# Side-chain replacements in a nanobody against a Vagococcus IIB subunit

The target was subunit IIB of a PTS sugar transporter from Vagococcus, or possibly one domain of it. The site combined helical surfaces, a short strand, neighbouring loops and the C-terminal tail.

Target sequence: MYRIMLACAGGMSTSLLATSMRKAGDEMGIEMTVAAMPVGNVAAVREDIDILLIGPQVRYQIEQVKKIYQELPVTVQVIDSLDYGRMLGEKVLKQALETYKLERGRD

Starting nanobody, 117 residues: QVQLQESGGGLVEAGGSLRLSCLGSGLFSSIFLVGWFRQAPGKEREFVASIDRDTGFANYADSVKGRFTISRDNAKNTVYLQMSSLKPEDTAVYYCAGLDKDVEKVWGQGTQVTVSS

Structure prediction before any mutation:
């Protein structure tokens, strides 16, 4: 079970990416959830997620996110801007999951 | 293709320090995450630290927090692990690993760290 949060500026692109990721996870047989929120709300969910993905449009807030998340068992990544713009949910999901597994000692 | 080469291992007394280096060659620009792992005799390989090459966001295993620091120098294609306050239980072969854009893992050959009491 992977609990994934997208922290973005909002809008239709974020919803489309989340939907693309859910579809990819279902096709891969992965037990997971994907939700989205404005980046300003990330402090509220810090203990309820495994993976936090930062939208490229709000990457400038990465240092603030680090301060909140540096001691938590949460994998934090910034989504590649091309992957975000192209709604490449499978690619975004695979990169996030493999980073999580690497950081948690899983293959 | 990407190759990773560790260096900087050796014998050190408890309480001492070492700095490990992971030098990337070939298509190293494709590696977005570099991690350090270690394997003691008879144990499974375990995560030590990782760094995102773009953002510099670092993660550490609980056993090394406050003692080890991971950093990168992208101009030199190198990731470092500064180890301080070393303990005998840190004795292991240390490997660097990279994760590329296609989520393929690349491993170095490892460097031995031995901490004497």
């Amino acid at each position: 079970m992977y609990r994934i949060m997208l922290a973005c500026a909002g809008g239709m692109s974020t919803s489309l990416l989340a939907t693309s990721m859910r579809k990819a996870g279902d096709e891969m047989g992965i037990e997971m959830t994907v939700a989205a929120m404005p980046v300003g709300n990330v402090a509220a969910v810090r203990e309820d997620i495994d993976i936090l993905l930062i939208g490229p449009q709000v990457r400038y807030q990465i240092e603030q996110v680090k301060k909140i998340y540096q001691e938590l068992p949460v994998t934090v990544q910034v989504i590649d801007s091309l992957d975000y713009g192209r709604m490449l949910g499978e690619k975004v999901l695979k990169q996030a999951l493999e980073t999580y597994k690497l950081e948690r000692g899983r293959d | 293709q990407v190759q990773l080469q560790e260096s900087g291992g050796g014998l050190v007394e408890a309480g001492g320090s070492l700095r490990l280096s992971c030098l990337g060659s070939g298509l190293f620009s494709s590696i977005f995450l570099v991690g350090w792992f270690r394997q003691a005799p008879g144990k499974e390989r375990e995560f030590v630290a990782s760094i995102d090459r773009d953002t510099g966001f670092a993660n550490y295993a609980d056993s090394v927090k406050g003692r080890f620091t991971i950093s990168r120098d992208n101009a030199k294609n190198t990731v470092y692990l500064q180890m301080s306050s070393l303990k005998p239980e840190d004795t292991a072969v240390y490997y660097c690993a990279g994760l590329d854009k296609d989520v393929e893992k690349v491993w170095g050959q490892g460097t031995q760290v031995t901490v004497s009491s």

All structures and changes in binding described here were computed, and none was measured. Residues are numbered sequentially along each chain, without an antibody numbering scheme. Each design was made from, and compared with, the best one so far, called the template.

## CDR1 and CDR3 at the target's last helix and tail

The F32L variant was predicted to be a much weaker binder than the template, at this point the starting nanobody. Phe32, in CDR1, had rested against the target's Gln95. Leucine offers a smaller surface than the flat ring, but the variant could not be placed reliably on the target, so the cause of the loss remained unclear.

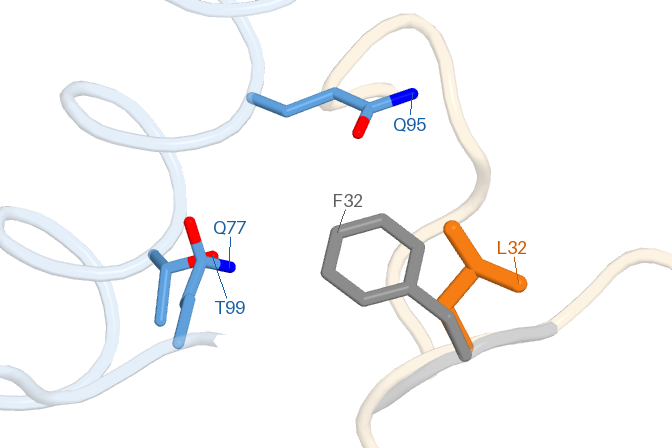
F32L overlaid on the template's pose near the target's Gln77, Gln95 and Thr99, with the old side chain gray, the new one orange and target residues blue. Throughout, dashed lines are the polar contacts of just the one model drawn; only those that persist from model to model count as bonds in the text.

For K105Y, the bottom line was far poorer predicted binding. Lys105, in CDR3, had lain against the target's Leu102 and formed a salt bridge with its Asp107. Tyrosine could cover a leucine but has no positive charge to offer an aspartate, which may explain why no dependable complex emerged.

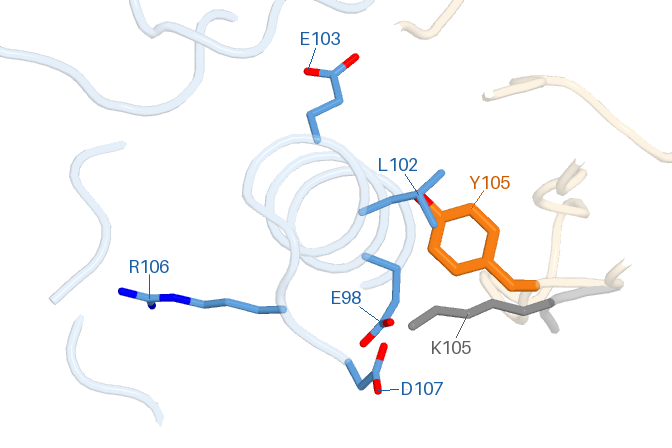
K105Y overlaid on the template's pose, near the target's Leu102, Arg106 and Asp107.

## CDR2 and neighbouring CDR1

With S50K/F57R/N59S, the modelled association seemed to deteriorate sharply. In CDR2, Ser50 and Asn59 had hydrogen-bonded to the target's Glu103, while Phe57 leaned on its Lys66 and Val76. The design lengthened one partner of the glutamate, shortened the other and put a positive charge near a target lysine. Its position on the target was uncertain, and no single replacement could be blamed.

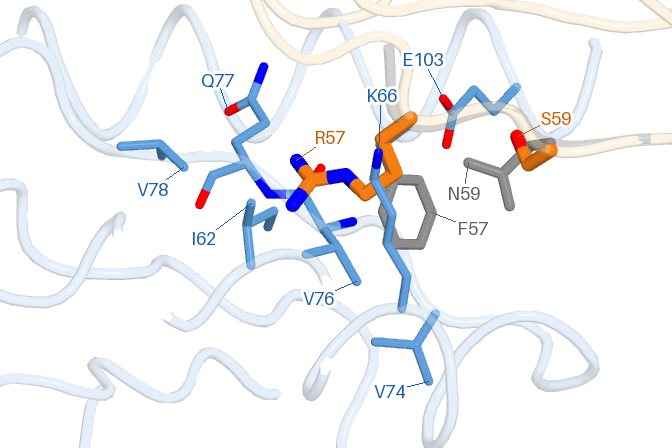
F57R and N59S overlaid on the template's pose, with the target's Lys66, Val76 and Glu103.

The binder with G56D was predicted to underperform the template. Gly56, in CDR2, had only grazed the target's Lys66. An aspartate might have paired with that lysine, but no reliable binding mode appeared. One possibility is that the loop relied on backbone angles that glycine adopts more easily than other residues.

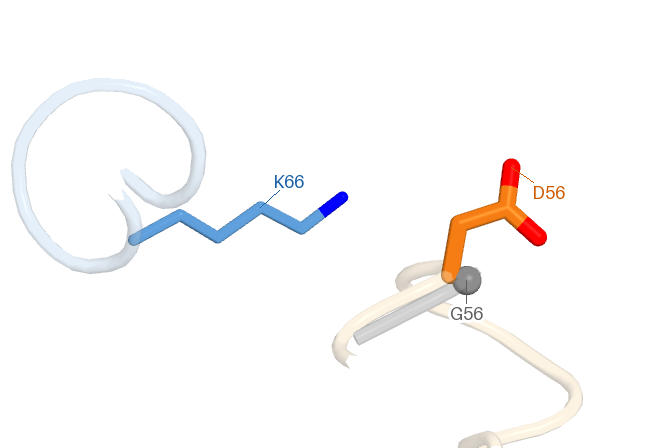
G56D beside the target's Lys66.

Compared with the template, the binder carrying L33N showed a large loss of predicted affinity. Leu33, in CDR1, had sat against the target's Thr99 and Leu102, and the variant found no convincing placement. Asparagine is close to leucine in size, so the likelier problem was its polar amide, which is costly to bury against a largely nonpolar patch.

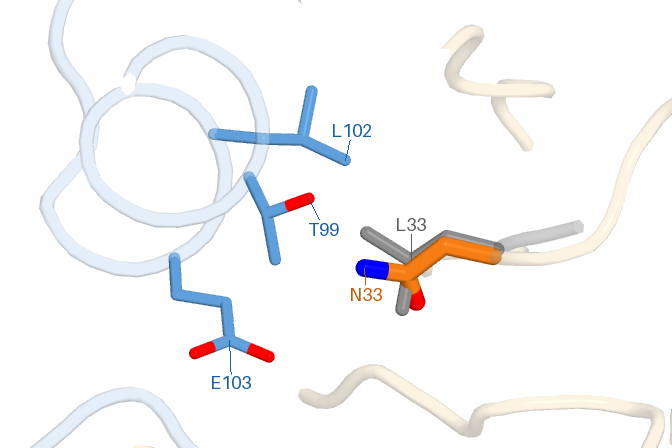
L33N overlaid on the template's pose, near the target's Thr99, Leu102 and Glu103.

The computed verdict on F57I was that binding worsened. The ring of Phe57 had spanned the target's Lys66 and Val76, whereas the isoleucine design had no well-defined complex. Since both side chains are hydrophobic, shape probably mattered: a broad ring can cover a lysine's hydrocarbon stem and a valine together more readily than a compact, branched group.

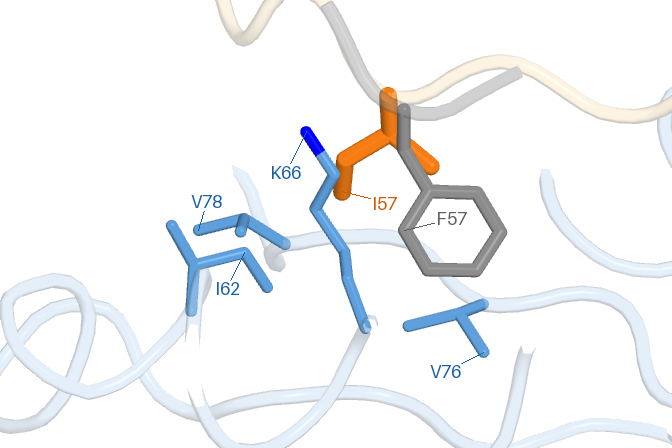
F57I among the target's Ile62, Lys66, Val76 and Val78.

## CDR2 along the target's strand and Glu103

The D52M variant was a stronger predicted binder than the template, and replaced it. Asp52, in CDR2, had made no lasting contact with the target. Methionine reached both Gln77 on the target's strand and Thr99 on its last helix, and the nanobody's framework Arg45 gained a salt bridge to the target's Asp107. A flexible, uncharged side chain presumably filled space where the carboxylate had lacked a partner.

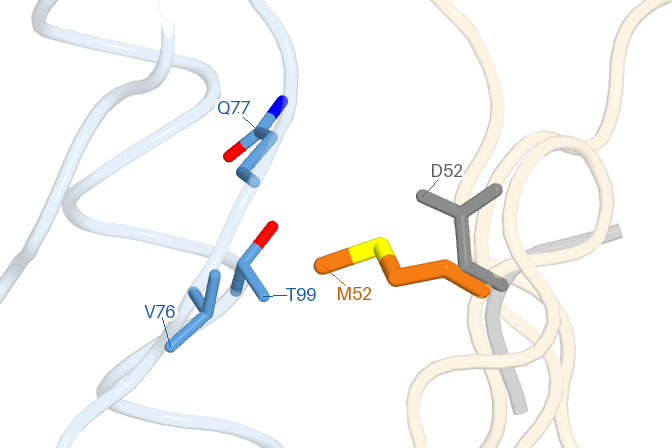
D52M with the target's Val76, Gln77 and Thr99.

For T55L, the upshot was poorer predicted binding. Thr55, in CDR2, had touched the target's Ile62 and Val78 and made a backbone hydrogen bond to its Lys66. Leucine kept only the Val78 contact. It branches one carbon farther from the backbone than threonine does, and that shape may have unseated the loop despite the added hydrophobic surface.

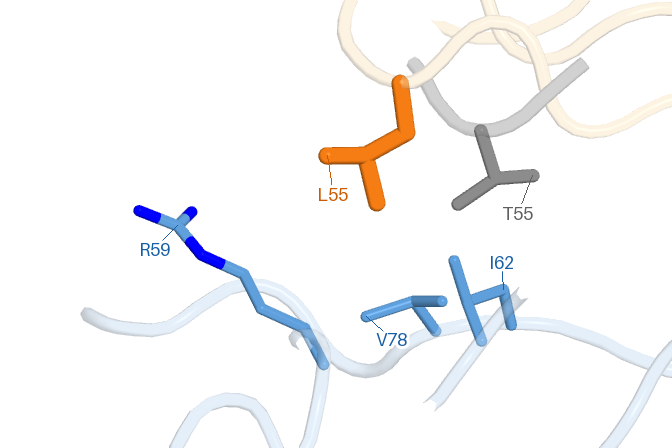
T55L with the target's Arg59, Ile62 and Val78.

With S50G, the association seemed to weaken greatly in the model. Ser50 had nestled against the target's Glu103 and hydrogen-bonded to it. Glycine removes the hydroxyl and loosens the backbone, and either change could explain why the variant had no trustworthy placement.

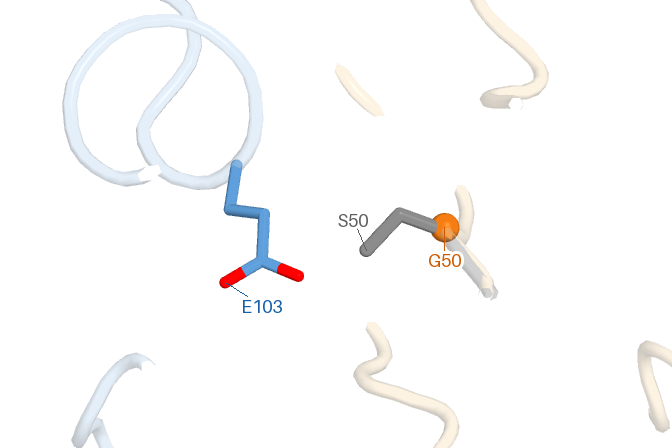
S50G overlaid on the template's pose, next to the target's Glu103.

The binder with F32H/F57W/K101L was predicted to fall far short of the template. Phe32 had contacted the target's Gln95, Phe57 had by now covered its Lys66, Tyr69 and Val76, and Lys101 in CDR3 had made a backbone hydrogen bond to Gln95. No clear complex was obtained. A more polar ring at 32, a bulkier one at 57 or the lost charge at 101 could each have contributed.

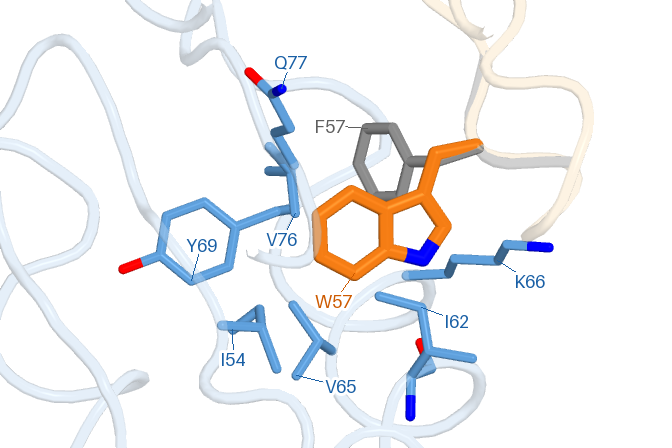
F57W overlaid on the template's pose, among the target's Ile62, Lys66, Tyr69 and Val76.

Relative to the template, the design carrying S50Y showed a steep drop in computed affinity, and its binding mode was unresolved. Tyrosine has a hydroxyl too, but carries it at the end of a large ring, probably too far out to reproduce serine's bond to the target's Glu103. Together with the glycine result, this suggested that position 50 needed to be both small and polar.

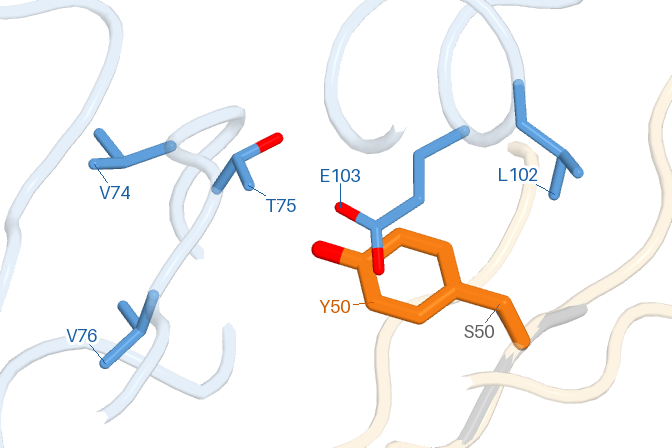
S50Y overlaid on the template's pose, near the target's Val74, Val76, Leu102 and Glu103.

## Nonpolar contacts along the last helix

The predicted verdict on L33V was greatly improved binding, and this design became the template. Valine kept leucine's contacts with the target's Thr99 and Leu102. Elsewhere, the nanobody's Phe57 gained a contact with the target's Gln70, and its Leu99 reached the target's Leu102. The shorter side chain may have let the surfaces settle together while preserving the nonpolar character that asparagine had lacked.

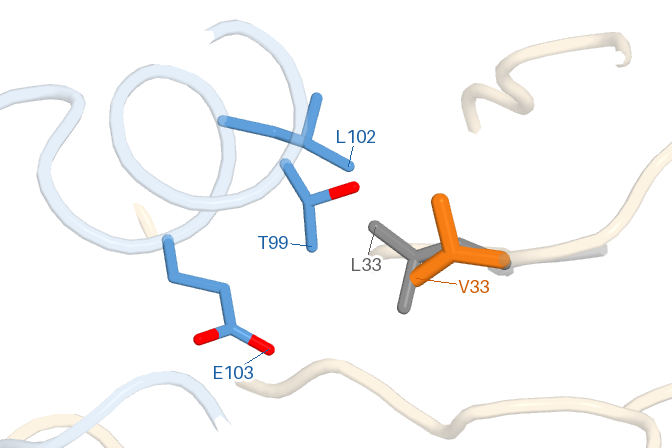
L33V with the target's Thr99, Leu102 and Glu103.

The V103I variant, set against the template, was a weaker binder in the prediction. At this CDR3 position, isoleucine met the same target residues as valine: Lys94, Gln95 and Glu98. The nanobody's Asn59 gained a hydrogen bond to the backbone of the target's Val74, but its Leu99 lost touch with the target's Leu102. The extra carbon may have nudged CDR3 aside, although these contacts did not clearly explain the outcome.

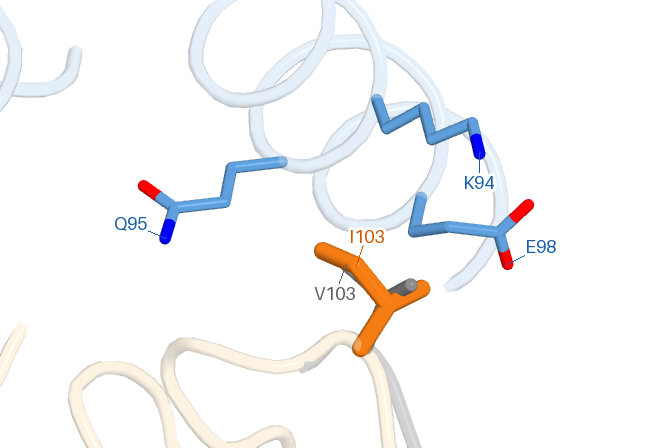
V103I against the target's Lys94, Gln95 and Glu98.

## The CDR2 tip and the target's tail

For F32L/T55I/K105R, the bottom line was improved predicted binding, and all three replacements passed into the template. Leu32 retained the contact with the target's Gln95. Ile55, which branches next to the backbone as threonine does, kept the Ile62 and Val78 contacts and the backbone bond to Lys66, and added the target's Val76.

Lys105 had by then been touching only the target's Leu102. Arginine kept that contact, formed a salt bridge with Asp107 and hydrogen-bonded to the backbone of the target's Arg106. The nanobody's Leu99 also shifted from the target's Leu102 to its Thr99. No one replacement could take the credit, but F32L, so damaging alone in the starting nanobody, was evidently tolerated in this setting.

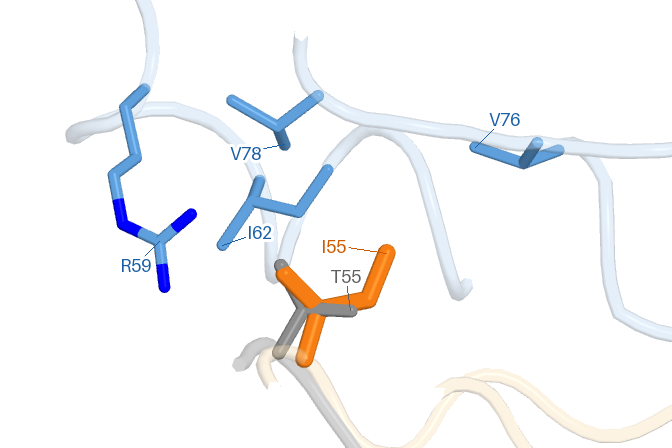
T55I with the target's Arg59, Ile62, Val76 and Val78.

With M52D/I55T/R105K, which restored three starting residues, the modelled association seemed to deteriorate markedly. Asp52 lost the target's Thr99 and only brushed Val76 and Gln77. Thr55 held Ile62 and the backbone bond to Lys66 but gave up Val76 and Val78. Lys105 scarcely reached the target's Leu102 and Asp107, and the nanobody's Lys101 lost its backbone bond to Gln95. The interface appeared to loosen at both the strand and the tail, though each replacement's share was unknown.

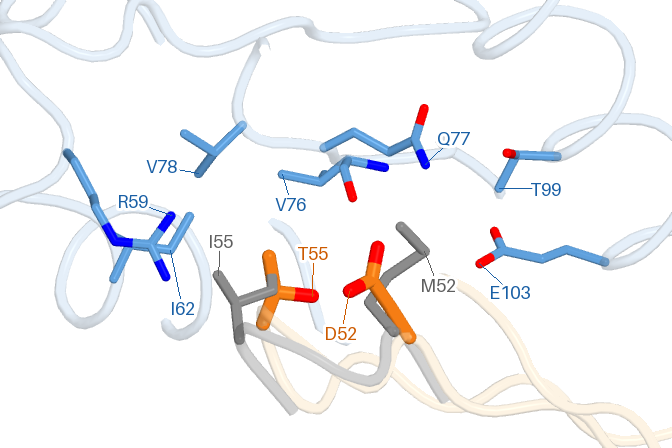
I55T and M52D with the target's Ile62, Val76, Gln77, Val78 and Thr99.

The binder with D54R/G56Y/R105Y was expected to underperform the template by a wide margin. The design removed the salt bridges from Asp54 to the target's Arg59 and from Arg105 to its Asp107, and put a ring where Gly56 had skimmed the target's Lys66. It could not be positioned with any certainty. Repulsion between Arg54 and the target's Arg59 was plausible, but could not be separated from the other changes.

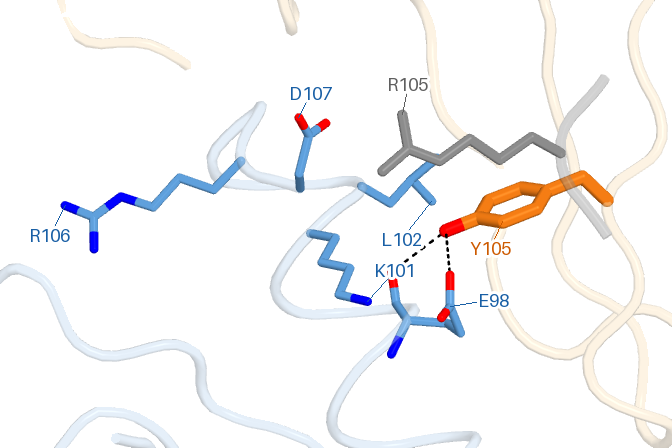
R105Y overlaid among the target's Leu102, Arg106 and Asp107.

In comparison with the template, the binder carrying R105I showed a large loss of predicted affinity. Arginine had engaged the target's Leu102, Arg106 and Asp107, whereas isoleucine made no persistent contact, even with the leucine. As with tyrosine earlier, the result suggested that this position needed a long, positively charged side chain.

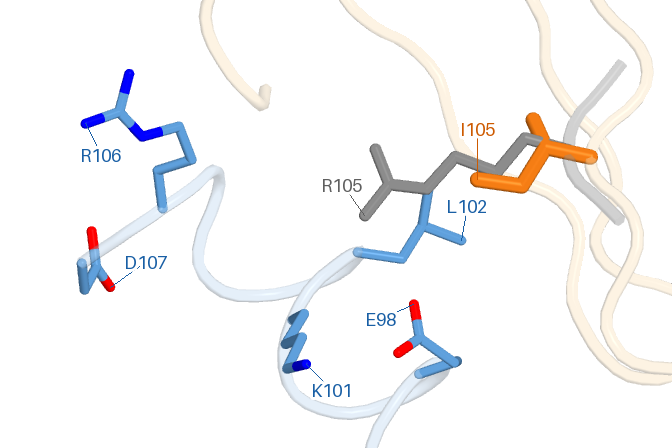
R105I near the target's Leu102, Arg106 and Asp107.

## What the target asks of a binder

The best design carried F32L/L33V/D52M/T55I/K105R. It was predicted to bind far better than the starting nanobody, with a confidently modelled interface.

Final sequence: QVQLQESGGGLVEAGGSLRLSCLGSGLFSSILVVGWFRQAPGKEREFVASIMRDIGFANYADSVKGRFTISRDNAKNTVYLQMSSLKPEDTAVYYCAGLDKDVERVWGQGTQVTVSS

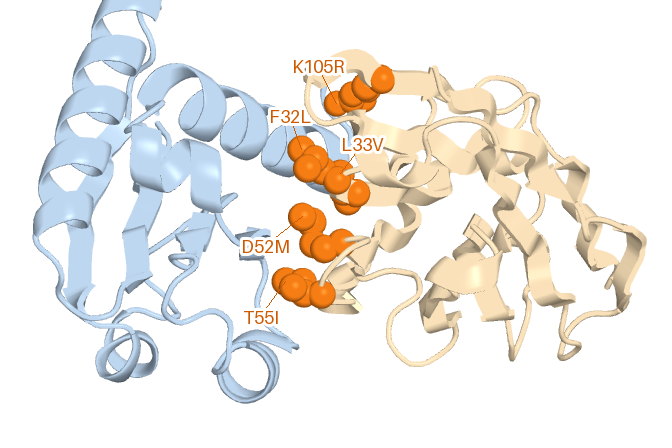
The final complex, with the target pale blue, the nanobody pale orange and the side chains that differ from the start as orange spheres.

The predictions favored nonpolar side chains of closely matched shape. Along the target's last helix, that meant valine at binder position 33 against Thr99 and Leu102, and valine at 103 against Lys94, Gln95 and Glu98. Over the target's strand, it meant methionine at 52 reaching Gln77 and Thr99, and phenylalanine at 57 covering Val76 along with nearby Lys66, Tyr69 and Gln70. Position 55 suited a side chain branched next to the backbone, with isoleucine present in the best combination. Leucine at 32 was supported only in that combination.

The favored polar contacts were a small hydroxyl at binder position 50 for the target's Glu103 and a long cation at 105 for its Asp107. The final model also retained the nanobody's Asp54 paired with Arg59, Asn59 bonded to Glu103 and the Lys101 backbone bond to Gln95, none of which was tested alone. Framework Phe37 and Phe47, never varied, lay against the target's Leu102 and Glu103 respectively.

The predictions argued against a polar amide at 33, removing or greatly enlarging the side chain at 50, leucine at 55, aspartate in place of Gly56, isoleucine at 57 or 103, and uncharged residues at 105.